# Mutating an antibody Fv against a LanC family protein

The starting design is an antibody Fv, modelled against a mostly helical surface of a Lactobacillus lanthionine synthetase LanC family protein.

Target: MFALLLCSIIQAKPQHKEDIKALIHAVNISYQYSSPTEGIFYKTTLLSNRLSPYLSDGTAGMLMILLKFKKKFQDSTYDNEIYKLSDTLGKHYMPQNASLMHGLSGILLGLMNYTKVFHNNGFTDFIKENIQTLPYYAFHFNNQSIIVNPSFQTLDINFENGNKGIIYVIDLAKKMKIIS

Starting design: VH: QVQLVQSGAEVKKPGASVKVSCKASGYDFDDYAIHWVRQAPGQGLEWMGTIYPFRGDTNYAQKFQGRVSMTRDTSTSTVYMELSSLRYEDTAVYYCARDKDDDLFFYPFFPATSIEYWGQGTLVTVSS VL: QSVLTQPASVSGSPGQSITISCTGTSSDVGDLYDVSWYQQHPGKAPKLMIYEVSRRPSGVSSRFSGSKSGNTASLTISGLQAEDEADYYCFSYIGNYKYVFGGGTKLTVL

Predicted structure:
Amino acid sequence: MFALLLCSIIQAKPQHKEDIKALIHAVNISYQYSSPTEGIFYKTTLLSNRLSPYLSDGTAGMLMILLKFKKKFQDSTYDNEIYKLSDTLGKHYMPQNASLMHGLSGILLGLMNYTKVFHNNGFTDFIKENIQTLPYYAFHFNNQSIIVNPSFQTLDINFENGNKGIIYVIDLAKKMKIIS
Amino acid sequence: QVQLVQSGAEVKKPGASVKVSCKASGYDFDDYAIHWVRQAPGQGLEWMGTIYPFRGDTNYAQKFQGRVSMTRDTSTSTVYMELSSLRYEDTAVYYCARDKDDDLFFYPFFPATSIEYWGQGTLVTVSS
Amino acid sequence: QSVLTQPASVSGSPGQSITISCTGTSSDVGDLYDVSWYQQHPGKAPKLMIYEVSRRPSGVSSRFSGSKSGNTASLTISGLQAEDEADYYCFSYIGNYKYVFGGGTKLTVL
């Protein structure tokens, strides 16, 4: 669902902007859960009661989609929504893993992108504090540090669910001078 | 002004290697990927691979996998393309070319899809 | 051989409009991603004419336009001029961080 919407934005012509807005609206109507106290989340599937903050299927994913929309169309329609999604991610909670697509790294990627696009340092302390927890998920094997999911059922080194995506986010935070 | 300035023409024998440099200026070197594209005499453009200077990640066309190596030096804002085990059909003009948009935040999903700035080209001739 | 198929040549007279097609040929390739178009005169580096299917960079004439339908992208040049005589290439992302150029189209202005 989110991957299809992002592809639609990438491929869209300037005159198709309103069609993309309609797709975003349809996703929000069908999948979004909003609470004044908890923030904005998305159902993992149309029929699921599980809510996601993650890059693959949740709050961080929609944040990245709306940031891409803003860049692609030079359009500020979603600026208030972008802030609300960012604020939801900036609330204190403990994600279950560190991965890019289903964990903390993707949440931090979204907030760093918000920080760069809006030149707003409101989440910098949150990003700094939480990035320092990413090595906590590390596991040493044969003199290599391999970051695993919190359940420790599998060792993942790929970009989406393992070390490469997590290290990418750490290095991006260094480039942005959020950490040293 | 964005500029990509390539090293000069090379003449190599079959079986040798060649390393072409491309010095970038006028923008934040880490923010944009660099493609390497070649064109044999009378032929079309052929994408060889891409380097992402931020972390040095590379992706190569399958045809060149095992023969091509792309590297960068961030201190000099320079990328390099090395092609080994040269054959006569590797005679071509080799271009470095920068992506139109930065892709640091979207690299995990979709890299940028267009090229905006081109180097002047480097003729590599493979002859005995 | 390219995954993207272009006609080898097209021709038109000054003032006419022409269209160059770029079609993905693999059954495993879905709809094309964003397509860009490049003009190349002999002995020169390519020049970006169209990006993101239909957008023009600053300095490119409005006579150049782009479109896409399904697996086919098109470059249209209206009001042909002698300087439009060149080779034209489409370029697309094809997944797994890989890219491809079309085979190229030689435009002759009669």

Residues are numbered sequentially along each chain. Most contacts come from CDR-H3, where VH residues 104 to 110 form a hydrophobic stretch. CDR-H2 meets the target helix bearing Tyr168, while CDR-H1 aspartates pair with target Lys175. VL contributes at the edge.

All structures and outcomes here are computed, not measured. Each design is compared with the template, the best design so far.

## Design 1: VH F105Q

VH Phe105 in CDR-H3 nestles among target Leu109, Met112, Asn113, Lys116, Leu172 and Met176. What happens with glutamine here?

Prediction: Binding is far weaker, and the complex cannot be modelled reliably. A polar amide probably suits this largely hydrophobic pocket poorly.

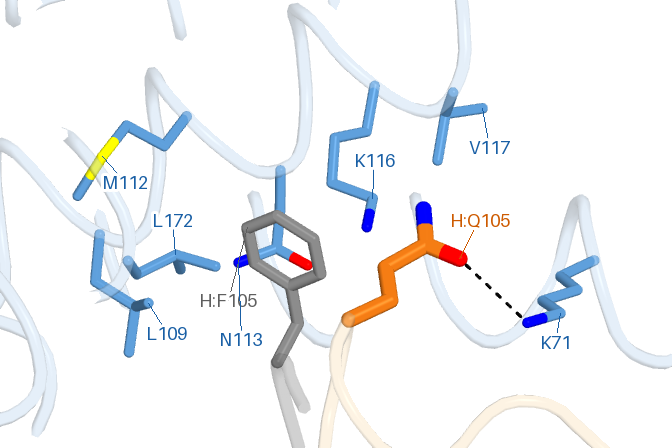
VH F105Q near target Leu109, Met112 and Leu172, with the old side chain gray, the new one orange and target residues blue. Each close-up shows one of several predicted models, with close polar atoms joined by dashes; the text goes by what most predictions agree on, which may be fewer bonds.

## Design 2: VH F54L/F110M

VH Phe54 in CDR-H2 lies against target Tyr168, Asp171, Leu172 and Lys175; VH Phe110 in CDR-H3 meets target Leu6, Cys7 and Ile10. How do aliphatic replacements fare?

Prediction: The design underperforms badly in silico, with no dependable placement. Losing flat rings may loosen the fit, but this pair cannot show which mutation matters.

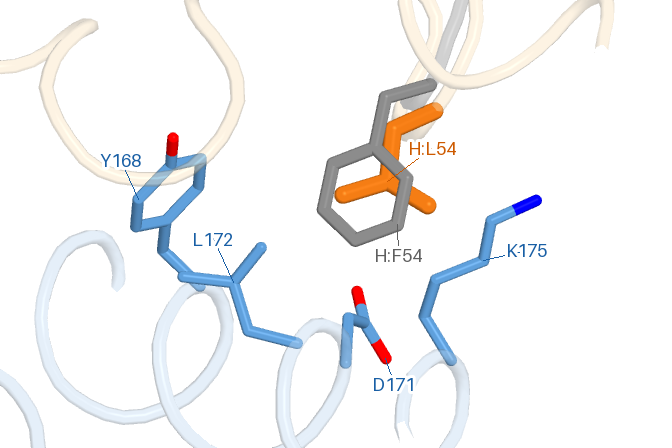
VH F54L beside target Tyr168, Asp171, Leu172 and Lys175.

## Design 3: VH F106Y

VH Phe106 in CDR-H3 rests against target Met64 and Lys68. What does an added hydroxyl do?

Prediction: It is very harmful, leaving the binding mode uncertain. The hydroxyl may lack room or a hydrogen-bonding partner.

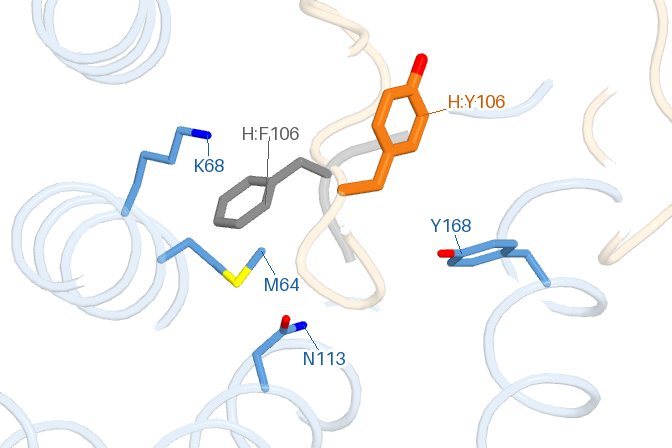
VH F106Y near target Met64 and Lys68.

## Design 4: VH R55T/P108L

VH Arg55 in CDR-H2 touches target Tyr168 and forms a salt bridge with target Asp171. VH Pro108 in CDR-H3 contacts target Phe159 and Tyr168. What follows from changing both?

Prediction: A large loss, without a trustworthy structure. Threonine cannot make the salt bridge and leucine frees the backbone; either could contribute.

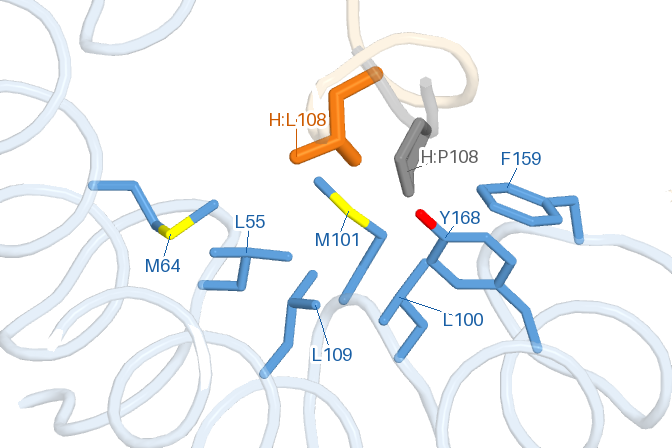
VH P108L near target Phe159 and Tyr168.

## Design 5: VH L104F

VH Leu104 in CDR-H3 touches target Leu172 and Lys175, and its backbone hydrogen-bonds to target Tyr168. How does a ring compare?

Prediction: The design binds far worse and has no well-defined position. Extra bulk may crowd the helix.

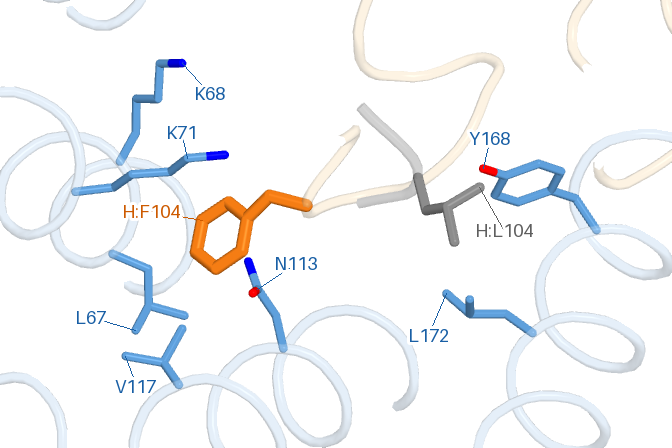
VH L104F laid onto the earlier pose, near target Tyr168 and Leu172.

## Design 6: VL D28E

VL Asp28 in CDR-L1 has no consistent contact with the target. What does lengthening it do?

Prediction: It outperforms the template in silico and is carried forward. VL Glu28 also stays clear of the target, and VH Phe105 loses contact with target Met112, so the contacts do not explain the gain.

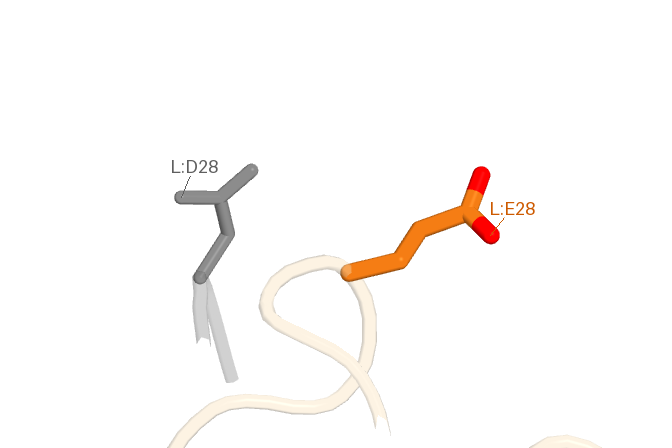
VL D28E, with the old binder laid onto the new pose and no target residue close enough to draw.

## Design 7: VL D34W

VL Asp34 in CDR-L1 only grazes target Ile10 and Gln11. What changes with tryptophan?

Prediction: Binding is much weaker. The ring reaches target Gln11, Ala12, Pro14 and Lys72, and VH Asp30 gains a salt bridge to target Lys175. However, VH Arg55 loses target Ile167, and VH Phe105 loses a backbone hydrogen bond to target Asn113. Bulk at the edge may disturb the central fit.

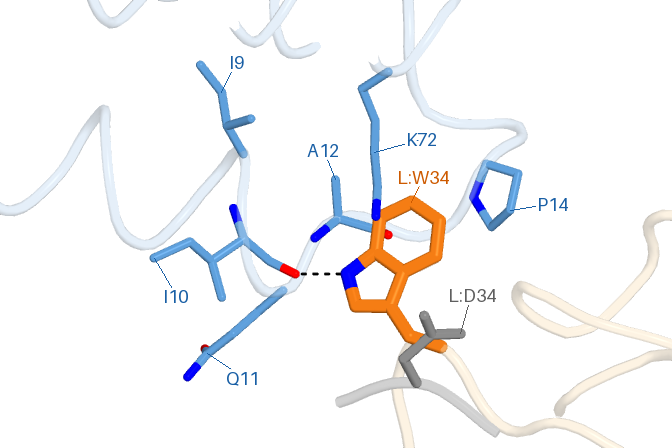
VL D34W near target Gln11, Ala12, Pro14 and Lys72, with the old binder laid onto the new pose.

## Design 8: VH P108I/VL R55E

VH Pro108 now contacts target Leu100, Leu109, Phe159 and Tyr168. VL Arg55 in CDR-L2 sits near the similarly charged target Lys72. How does isoleucine combine with a charge reversal?

Prediction: The pair is very harmful, and the docking is uncertain. Removing proline may outweigh any electrostatic benefit, though neither mutation is isolated.

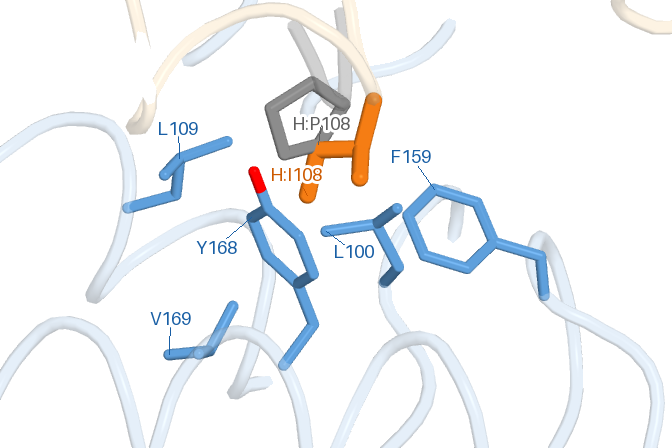
VH P108I laid onto the earlier pose, near target Leu100, Phe159 and Tyr168.

## Design 9: VH Y107Q

VH Tyr107 in CDR-H3 leans on target Tyr168. What does glutamine do here?

Prediction: The design binds better and becomes the template. VH Gln107 only brushes target Tyr168, and the binder shifts. VH Phe105 gains target Leu109 and Met112, and VH Asp30 pairs with target Lys175. Contacts from VH Arg55, Phe105 and Phe109 to target Ile167, Asn113 (a hydrogen bond) and Leu55, respectively, are lost. The slimmer residue may let VH Phe105 seat better.

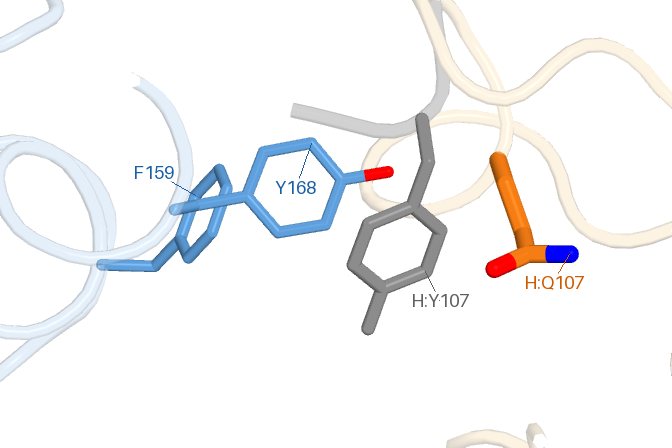
VH Y107Q near target Phe159 and Tyr168.

## Design 10: VH F54P/F106H

VH Phe54 still covers the target's Tyr168 helix, while VH Phe106 touches target Leu6, Met64 and Lys68. How do proline and histidine compare?

Prediction: Binding is far weaker, with no reliable arrangement. Both mutations reduce hydrophobic surface, and either could be responsible.

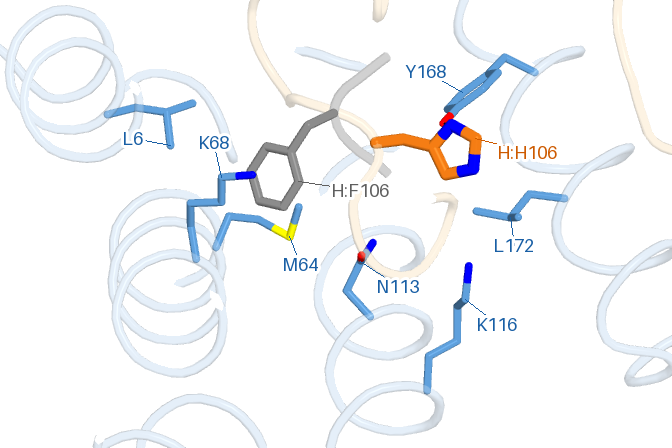
VH F106H near target Leu6, Met64 and Lys68.

## Design 11: VH P108L

VH Pro108 sits against target Phe159 and Tyr168. What does leucine do on its own?

Prediction: A loss. Leucine keeps both partners, and VH Asp103 gains a salt bridge to target Lys68, so contacts offer no explanation. Proline may help hold the loop's shape, consistent with the earlier paired mutations.

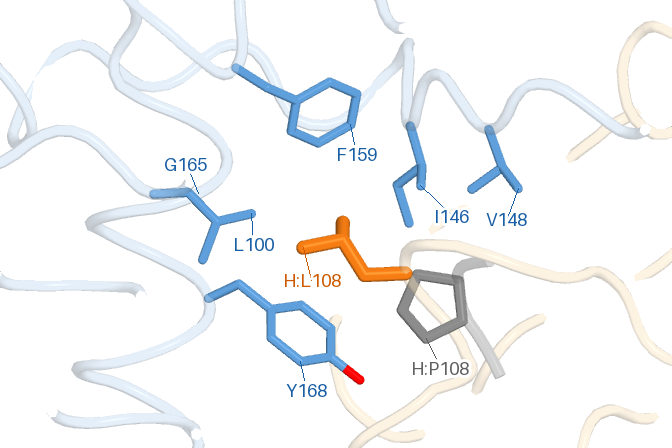
VH P108L near target Leu100, Phe159 and Tyr168.

## Design 12: VH F54N

VH Phe54 spans target Tyr168, Asp171, Leu172 and Lys175. What happens with asparagine?

Prediction: The design underperforms heavily in silico, and its placement is unresolved. Together with the paired leucine and proline designs, this suggests the helix face favors a broad ring.

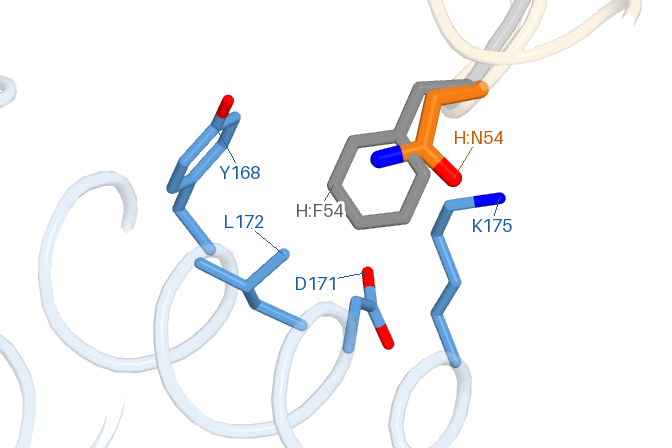
VH F54N laid onto the earlier pose, beside target Tyr168, Asp171, Leu172 and Lys175.

## Design 13: VH F105L

VH Phe105 contacts target Leu109, Met112, Asn113, Lys116 and Leu172. How does a smaller hydrophobe fare?

Prediction: It binds far worse. The binder moves, and leucine no longer reaches target Leu109 or Met112. VH Phe109 loses target Phe159, although VH Asp102 pairs with target Lys71. As glutamine also suggests, the pocket seems to need phenylalanine's size and shape.

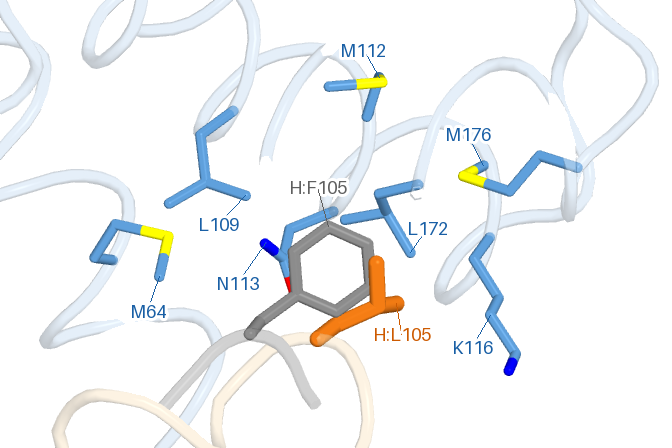
VH F105L among target Leu109, Met112, Asn113, Lys116 and Leu172.

## Design 14: VH D31V/VL Y33M

VH Asp31 in CDR-H1 forms a salt bridge with target Lys175; VL Tyr33 in CDR-L1 makes no lasting target contact. What do valine and methionine bring?

Prediction: Binding is stronger, and both mutations join the template. The binder repositions, with VH Val31 just skimming target Lys175 and VL Met33 still out of steady contact. VH Asp28 and Asp30 pair with that lysine, perhaps making VH Asp31 redundant. Neither mutation can be credited alone.

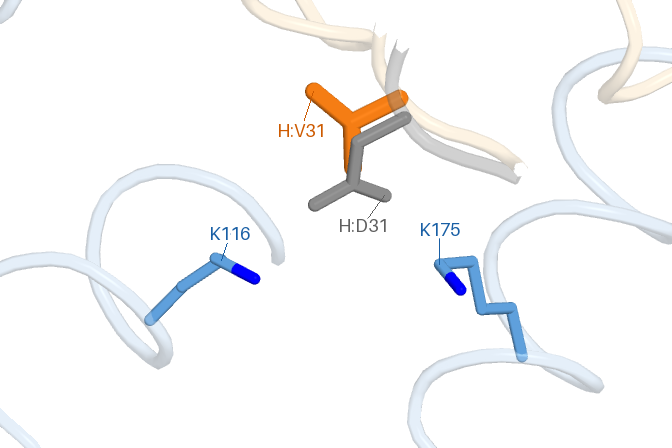
VH D31V near target Lys116 and Lys175.

## Design 15: VH F110M

VH Phe110 now touches target Cys7. What does methionine do alone?

Prediction: It is harmless but no improvement, so the template stays. In a shifted complex, methionine meets target Leu6, Ile10, Lys68 and Phe152, and VH Phe109 gains target Phe2. This tolerance points toward F54L as the problem in Design 2, although the templates differ.

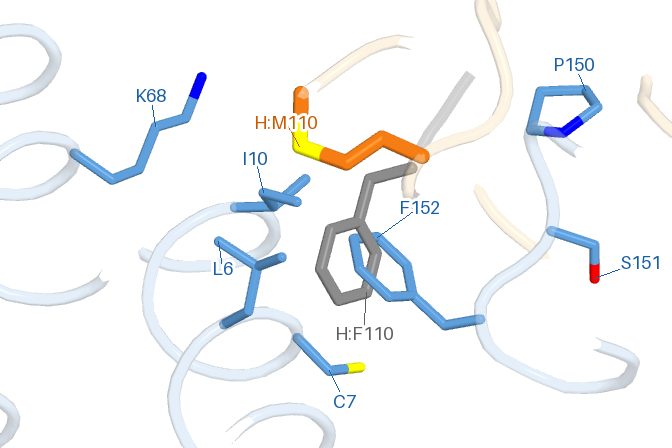
VH F110M near target Leu6, Cys7, Ile10, Lys68 and Phe152.

## The resulting Fv

Design 14 is the best overall, carrying VH D31V/Y107Q and VL D28E/Y33M. It is predicted to bind far better than the start, and its interface is modelled with confidence.

Final design: VH: QVQLVQSGAEVKKPGASVKVSCKASGYDFDVYAIHWVRQAPGQGLEWMGTIYPFRGDTNYAQKFQGRVSMTRDTSTSTVYMELSSLRYEDTAVYYCARDKDDDLFFQPFFPATSIEYWGQGTLVTVSS VL: QSVLTQPASVSGSPGQSITISCTGTSSEVGDLMDVSWYQQHPGKAPKLMIYEVSRRPSGVSSRFSGSKSGNTASLTISGLQAEDEADYYCFSYIGNYKYVFGGGTKLTVL

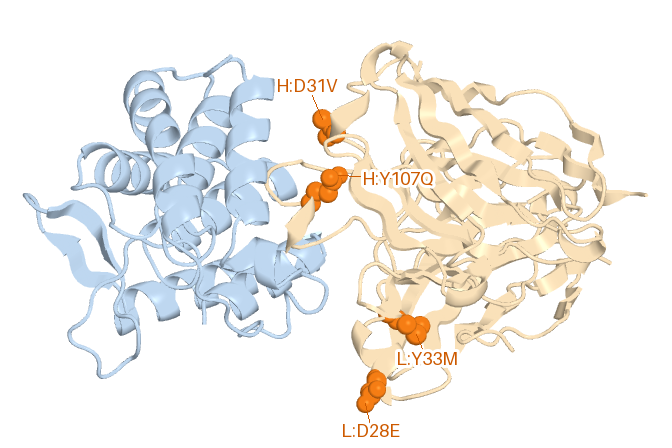
The final complex, with the target pale blue, the binder pale orange and the mutated side chains as orange spheres.

## What this target wants

The predictions favor phenylalanine at VH 105 in the target's Leu109/Met112/Leu172 pocket, at VH 54 along its Tyr168 helix, and at VH 106 against its Met64 and Lys68. They also favor leucine at VH 104, proline at VH 108 and glutamine over tyrosine at VH 107. VH 110 accepts phenylalanine or methionine.

Around this core, the modelled interface retains VH Phe109 against target Leu100, Leu109 and Phe159. Salt bridges link VH Asp28 and Asp30 to target Lys175, VH Arg55 to target Asp171, VH Asp103 to target Lys71, and VL Glu52 to target Lys72. None of these binder residues is tested alone.

The predictions argue against shrinking the core rings, making them polar, or adding a bulky ring at VH 104 or VL 34. Predicted gains come from beside the core, and extra contacts alone do not ensure one.